The binder covers a surface built from loops, where the target's N-terminal tail lies alongside a mix of hydrophobic, polar and charged side chains. The target is a DUF1540 domain-containing protein from Fusobacteriaceae, or possibly one domain of it.

Target sequence: MKMSQVLDCDAVNCIYNKDKKCHTLAVNIGDKEPLCDTFMTGASKGGFDDVIGGVGSCKVSECSFNKSYECMSTGVHMSIVGDHVDCKTYHKK

Starting minibinder, 90 residues: MKAKVFLFDKDGELISSEDKNVEIEVTKEDLLNLKPEDDEYKEVILKVGDLEFDIDASKFNRSFDEDGSSIAFQFEKDGIYSANFIFEED

Folding the sequences together gives this model.
Amino acid sequence: MKMSQVLDCDAVNCIYNKDKKCHTLAVNIGDKEPLCDTFMTGASKGGFDDVIGGVGSCKVSECSFNKSYECMSTGVHMSIVGDHVDCKTYHKK
Amino acid sequence: MKAKVFLFDKDGELISSEDKNVEIEVTKEDLLNLKPEDDEYKEVILKVGDLEFDIDASKFNRSFDEDGSSIAFQFEKDGIYSANFIFEED
């Protein structure tokens, strides 16, 4: 089974964001909004230039795409909201 | 400490997803304070069941939720490129 990919992320202030793509291999999606727990700001970019990340785990059991902490969607869209990053692909069961 | 462990290869294919005992040799605060641009170079040792990962701080990404109940590391060892953990709550 392959990770559901982060198709785009508009949080350009994230150290892992380059050209609206996530350059960490795997992100963790936490509960609440759903929230990208991997989001981080800083002075320099991190991650891996040749990697486009996916959803490594997701705690949001009420999402219809969630199966045993894995995302079953074909891809996710992440968006900055205020000072945090949310999964916009979320769909309540 | 027991966690659901997801291991992925470089193509993002799931290698395994099993409950395992996980030990992390540093505190959550130490990990949260590391940044990729820092001059300080740290090794982080992560023990997952019988596996041990020596993770170079300059080569990993990490994430935590606010209570540290989920953690992700990216590295390269024995065909494993990512380890994602969801820890059981008491």

The binder meets this surface with several β-strands and nearby loops. Each variant adds mutations to the running best and is judged against it. All structures and effects here come from comparing predicted interfaces, and none is measured.

The first variant changes D to E at position 9, E to D at positions 13 and 66, and S to P at position 69. In the starting design, D9 grazes target L25, E13 rests on target K2, E66 forms a salt bridge with target K32, and S69 hydrogen-bonds to target K59. The variant ranks worse and has no reliable pose. Proline may disturb its strand, since it lacks a backbone NH, but the other mutations could contribute.

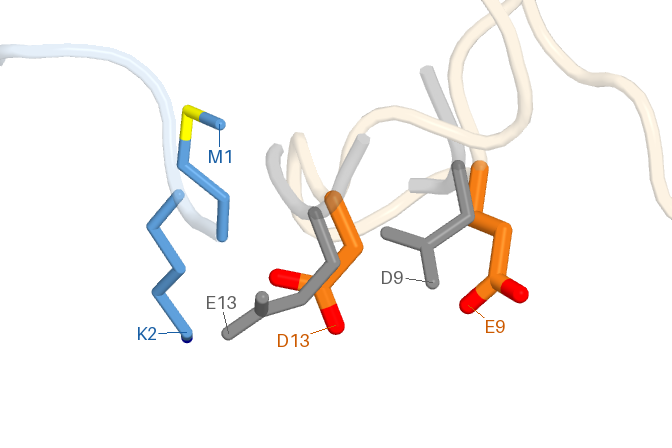
E to D at position 13 and D to E at position 9 near target M1 and K2, with old side chains gray, new ones orange and target residues blue. Throughout, dashed lines are the polar contacts of just the one model drawn; the text goes by what most predictions agree on, which may be fewer bonds.

Next come F to L at position 8, L to E at position 14 and I to V at position 71. F8 lies against target M3 and G56, L14 meets target M1 through both backbone and side chain, and I71 brushes target N28. The result is a large predicted loss, with no dependable placement of the binder. Less hydrophobic cover for the target's two N-terminal methionines is a plausible cause.

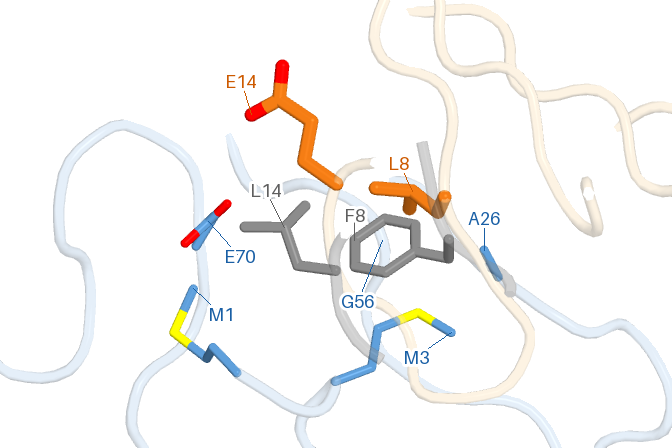
F to L at position 8 and L to E at position 14, overlaid on the earlier pose near target M1, M3 and G56.

Three aromatics enter together: L to W at position 14, S to W at position 82 and I to Y at position 86. On the target, the old residues touch M1, L25, and the group of S57, K59 and Y69, respectively. This set is predicted to destabilize the complex greatly, and the pose becomes uncertain. The strand positions, 82 and 86, may lack room for large rings.

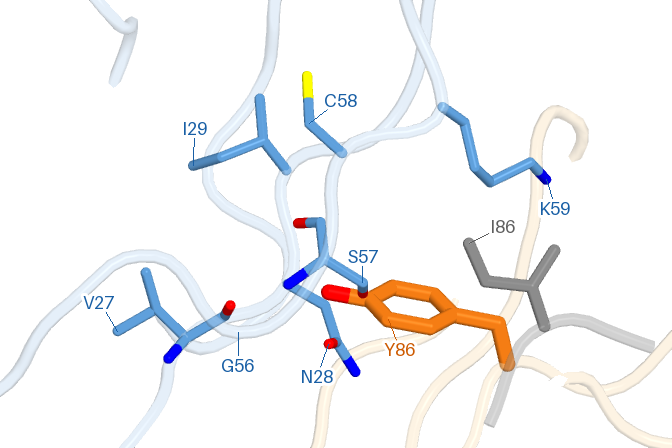
I to Y at position 86, overlaid on the earlier pose near target N28, S57 and K59.

Now consider F to W at position 8 with N to V at position 61. F8 contacts target M3 and G56, while N61 lies against target Y16 and T24 and hydrogen-bonds to the latter. The pair is computed to be favorable and becomes the running best. W8 keeps its partners and adds a hydrogen bond to the backbone of target G56, something an indole NH allows. V61 gives up a hydrogen bond but reaches target F48, and a nonpolar side chain probably suits these aromatic neighbors. Binder Q74 and N84 also gain bonds to the backbone of target A26. Neither mutation can be credited alone.

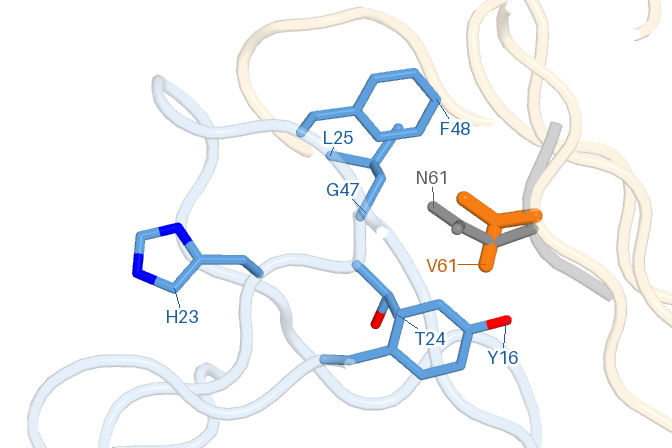
N to V at position 61, with target Y16, T24 and F48.

The following variant makes E to D at position 25 and E to F at position 37, both in loops. E25 has no lasting target contact, and E37 only skims target S44. The ranking is essentially unchanged, so neither is kept. D25 remains out of contact, while F37 settles against target Y16, G46 and G47. The contacts do not explain why this added packing earns nothing.

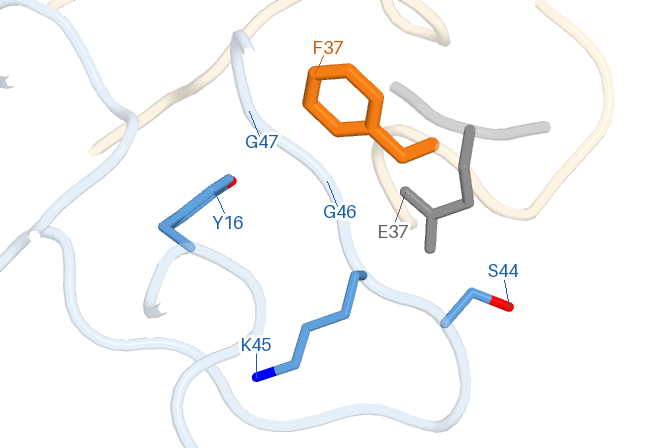
E to F at position 37, with target Y16, G46 and G47.

E to F at position 37 is then paired with I to V at position 86. E37 grazes target S44, and I86 touches target S57, K59 and Y69. No gain or loss is predicted, and the running best stands. F37 reaches only target G46, and V86 retains only target Y69. The two effects may be small, or they may cancel.

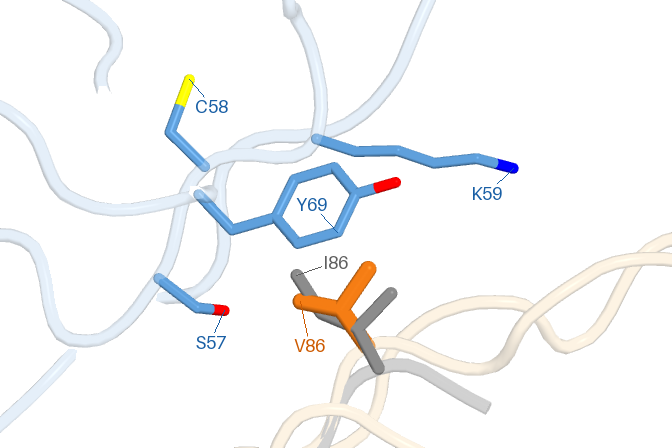
I to V at position 86, with target S57, K59 and Y69.

Another variant combines F to Q at position 6, L to N at position 14 and S to L at position 63. F6 covers target S57, Y69 and E70, L14 holds target M1, and S63 hydrogen-bonds to target T38. The combination is computed to be unfavorable. Q6 trades its packing for a hydrogen bond to target E70, N14 keeps only the backbone bond, and L63 finds no steady partner. Binder W8 also loses target G56. Lost packing at several sites is the likely cost.

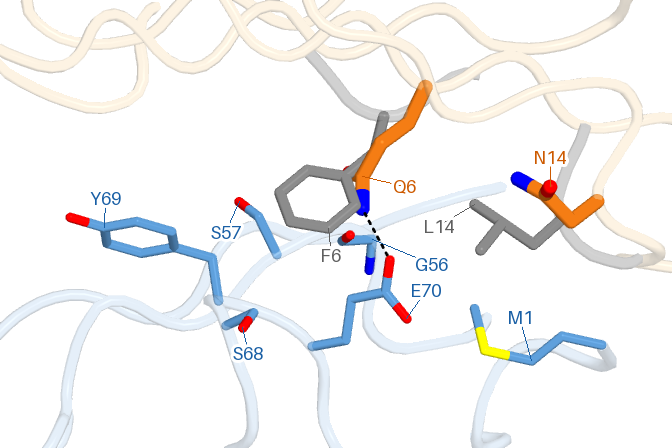
F to Q at position 6 and L to N at position 14, with target M1, Y69 and E70.

Take next D to Y at position 11 with E to F at position 37. D11 bonds through its backbone to target K2, and E37 lightly touches target S44. This variant ranks about level and is set aside. Y11 keeps the backbone bond, which presumably needs no particular side chain, and F37 lies on target G46 and G47.

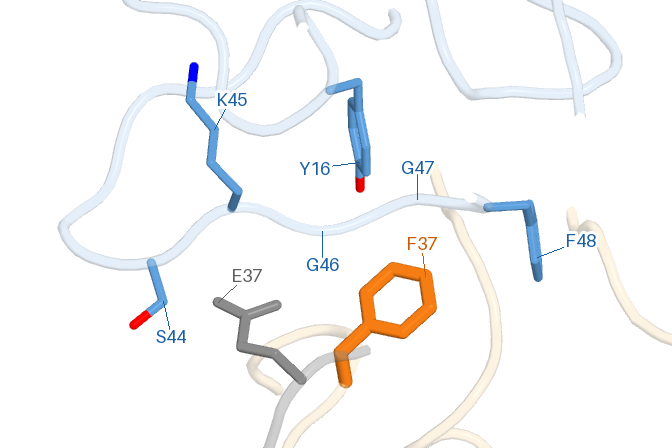
E to F at position 37, with target Y16 and the stretch from S44 to F48.

E to N at position 13 now joins E to F at position 37 and I to V at position 86. Beforehand, E13 rests on target K2, E37 skims target S44, and I86 meets target S57, K59 and Y69. The computed effect is neutral, and nothing is carried forward. N13 scarcely reaches the target's tail, V86 loses target S57, and F37 covers target Y16, G46 and G47. Packing gained in one place may offset packing lost in others.

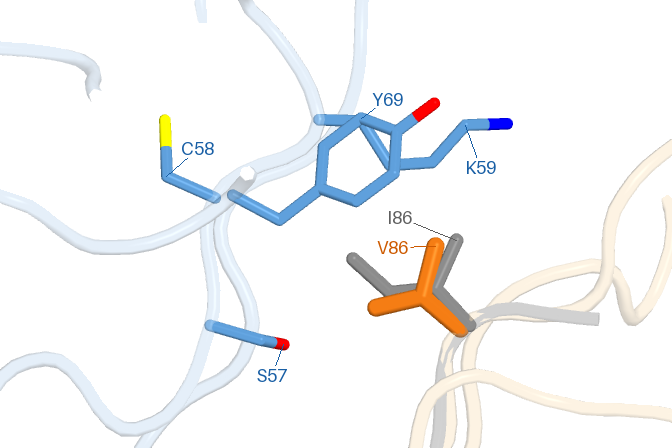
I to V at position 86, beside target S57, C58, K59 and Y69.

The next set is G to F at position 12, E to F at position 37, F to V at position 64 and Q to K at position 74. G12 pairs backbones with target M3, while E37 and F64 graze target S44 and D37, respectively. Q74 lies against target L25 and F48 and bonds to the backbone of target L25 and A26. These mutations are predicted to stabilize the complex, and all enter the running best. F12 keeps the backbone bond and adds packing against target M3 and V51, F37 spans target Y16, G46, G47 and F48, and V64 stays marginal. K74 keeps its packing and exchanges the hydrogen bonds for a salt bridge with target D50, while W8 loses its bond to target G56. Since earlier variants with F37 rank level, F12 or K74 probably matters, though neither is isolated.

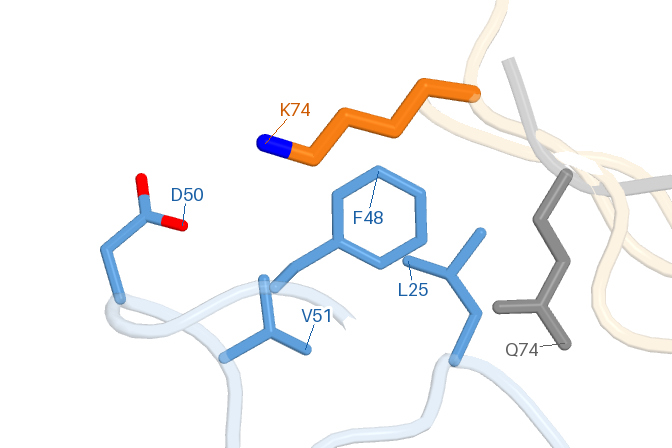
Q to K at position 74, with the old binder overlaid on the new pose near target L25, F48 and D50.

On this background come D to Y at position 11, R to K at position 62 and I to V at position 86. D11 has its backbone bond to target K2, R62 brushes target Y16, T38 and M40, and I86 rests on target S57. The outcome is a predicted loss. Y11 keeps the bond, K62 no longer reaches target M40, and V86 only grazes target S57. These small shifts offer no clear explanation.

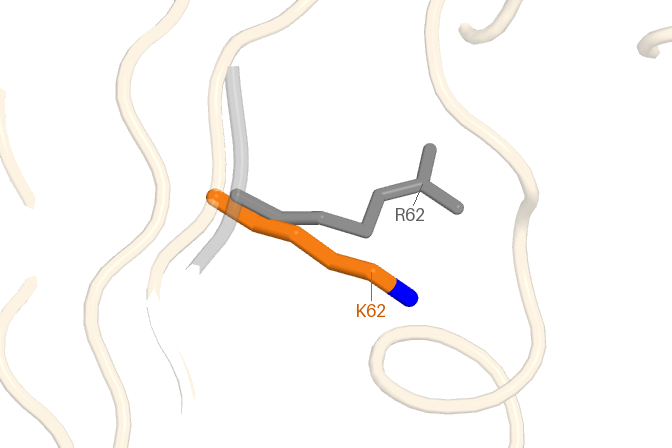
R to K at position 62, with no target residue near enough to draw.

A further variant has D to K at position 11, E to V at position 13, D to E at position 65 and A to I at position 72. D11 and E13 both contact target K2, D65 forms a salt bridge with target K59 while lying against target D37, and A72 skims target L25 and A26. It ranks far worse, and no trustworthy pose emerges. Removing two acids and adding a lysine near target K2 may spoil the charge match, and I72 may crowd the interface.

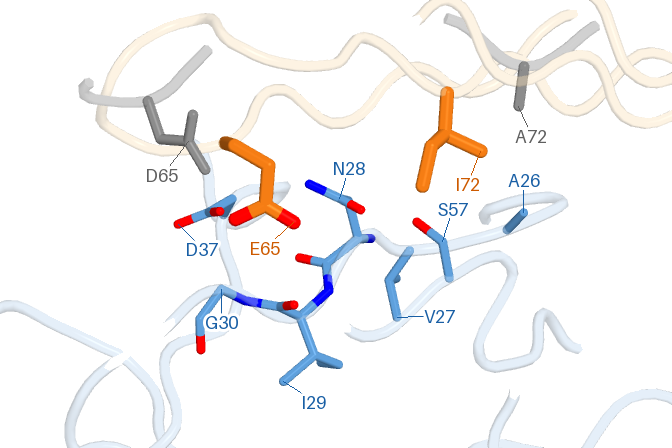
D to E at position 65 and A to I at position 72, overlaid on the earlier pose near target A26, N28 and D37.

Then come D to A at position 11, E to S at position 13, S to T at position 63 and N to S at position 84. D11 and E13 engage target K2, S63 sits against target N28, D37 and T38, and N84 touches target A26. The set is computed to be strongly unfavorable, leaving the binder's placement unresolved. Losing the loop's acids is again a possible cause, as is a poorer fit of the polar strand residues.

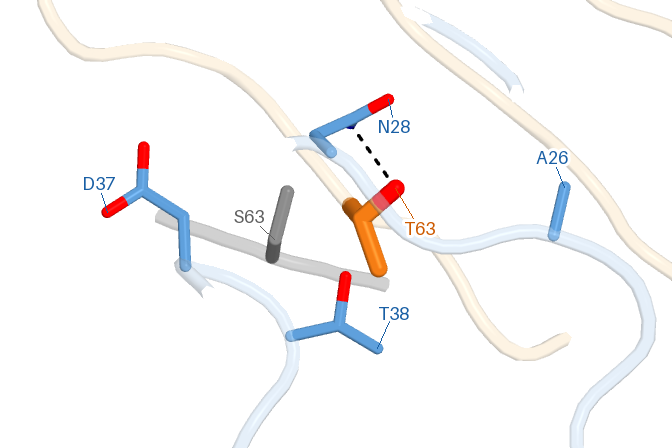
S to T at position 63, with target N28, D37 and T38.

V to R at position 61 is tried with F to W at position 73. V61 contacts target Y16 and T24, whereas F73 hardly reaches target L25. The pair is predicted to destabilize the complex. R61 replaces its packing with a backbone hydrogen bond to target Y16, and W73 stays peripheral. Although some contacts form elsewhere, F37 loses target Y16 and G47, and F12 loses target V51. The long, charged arginine probably unsettles the aromatic patch.

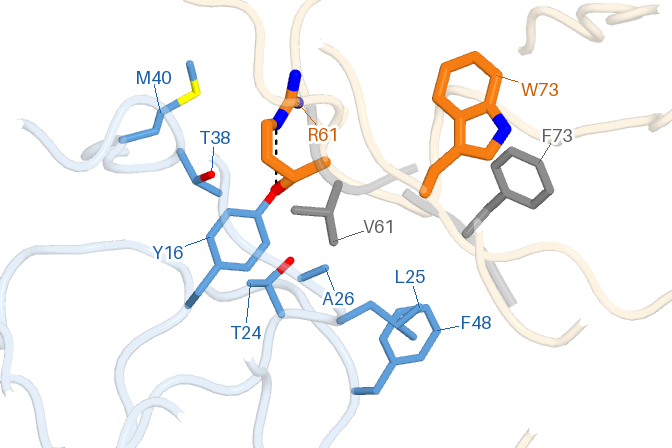
V to R at position 61 and F to W at position 73, with target Y16, T24 and L25.

Another set makes K to D at position 59, D to A at position 65, S to N at position 82 and N to L at position 84. Binder K59 leans on target F48, D65 pairs with the target's own K59, and S82 and N84 touch target L25 and A26, respectively. A large predicted loss follows, without a reliable pose. Alanine relieves the like-charge contact with target D37 but cannot form the salt bridge, and the bulkier strand residues may fit poorly.

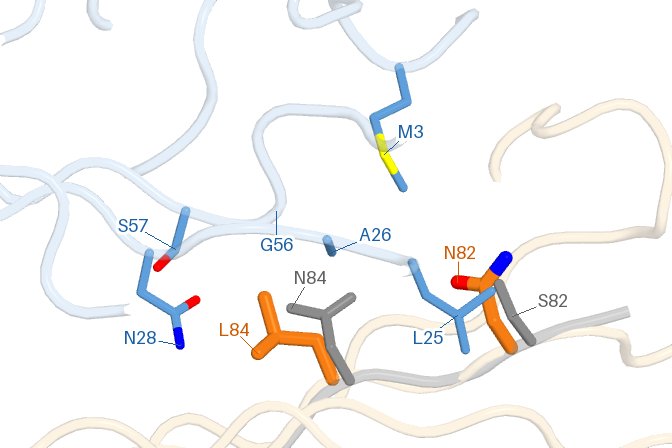
N to L at position 84 and S to N at position 82, with target L25, A26 and N28.

Consider also D to S at position 11, F to K at position 37, and D to I at positions 65 and 67. D11 bonds to target K2, F37 covers the patch around target Y16 and F48, D65 pairs with target K59, and D67 sits near the like-charged target D31. This variant ranks much worse, and its pose is uncertain. Losing both an aromatic contact and a salt bridge could outweigh any relief from repulsion.

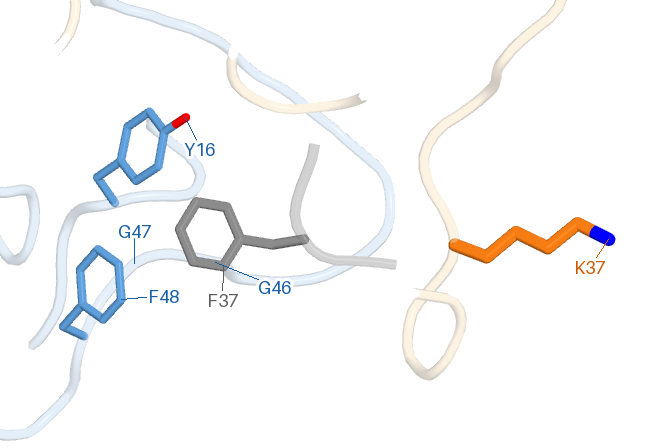
F to K at position 37, overlaid on the earlier pose near target Y16, G46, G47 and F48.

R to K at position 62 and I to V at position 86 now accompany S to V at position 69. R62 brushes target Y16, T38 and M40, I86 rests on target S57, and S69 has no steady partner in this pose. The result is a predicted gain, and the variant becomes the running best. K62 and V86 touch the target only lightly, V69 makes no lasting contact, and binder F6 regains target S57. The same K62 and V86 rank worse alongside Y11, which points tentatively to V69. Direct contacts do not explain this, though valine's preference for β-strands might.

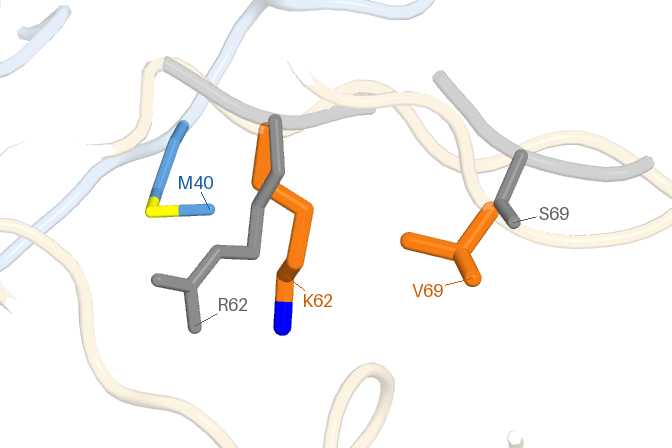
R to K at position 62 and S to V at position 69, with target M40.

This design is the overall best and ranks far better than the start. It carries W8, F12, F37, V61, K62, V64, V69, K74 and V86.

Final sequence: MKAKVFLWDKDFELISSEDKNVEIEVTKEDLLNLKPFDDEYKEVILKVGDLEFDIDASKFVKSVDEDGVSIAFKFEKDGIYSANFVFEED

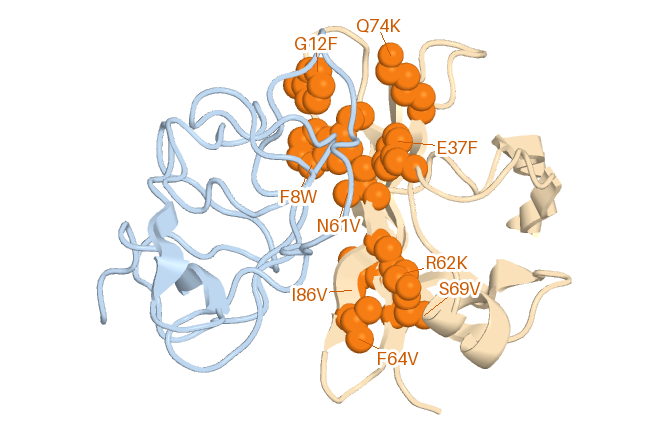
The whole final complex, with the target pale blue, the binder pale orange and side chains that differ from the start as orange spheres.

The predictions favor hydrophobic cover on two parts of this target, although grouped mutations leave each residue's share uncertain. At the target's N-terminal tail, binder W8, F12 and L14 cover M1 and M3, supported by backbone pairing, with F6 nearby on target S57 and E70. At the patch around target Y16 and F48, the favored binder has an aromatic at position 37, a compact nonpolar residue at 61, and a lysine at 74 that also reaches target D50.

Elsewhere, the predictions favor small polar residues at binder positions 63, 82 and 84, acids at 11 and 13 near target K2, aspartates at 65 and 67 for target K59, and valine in the strand at 69. They disfavor variants that put large rings at 82 and 86, proline at 69, positive charge at 37 or 61, or polar side chains in place of F6 and L14.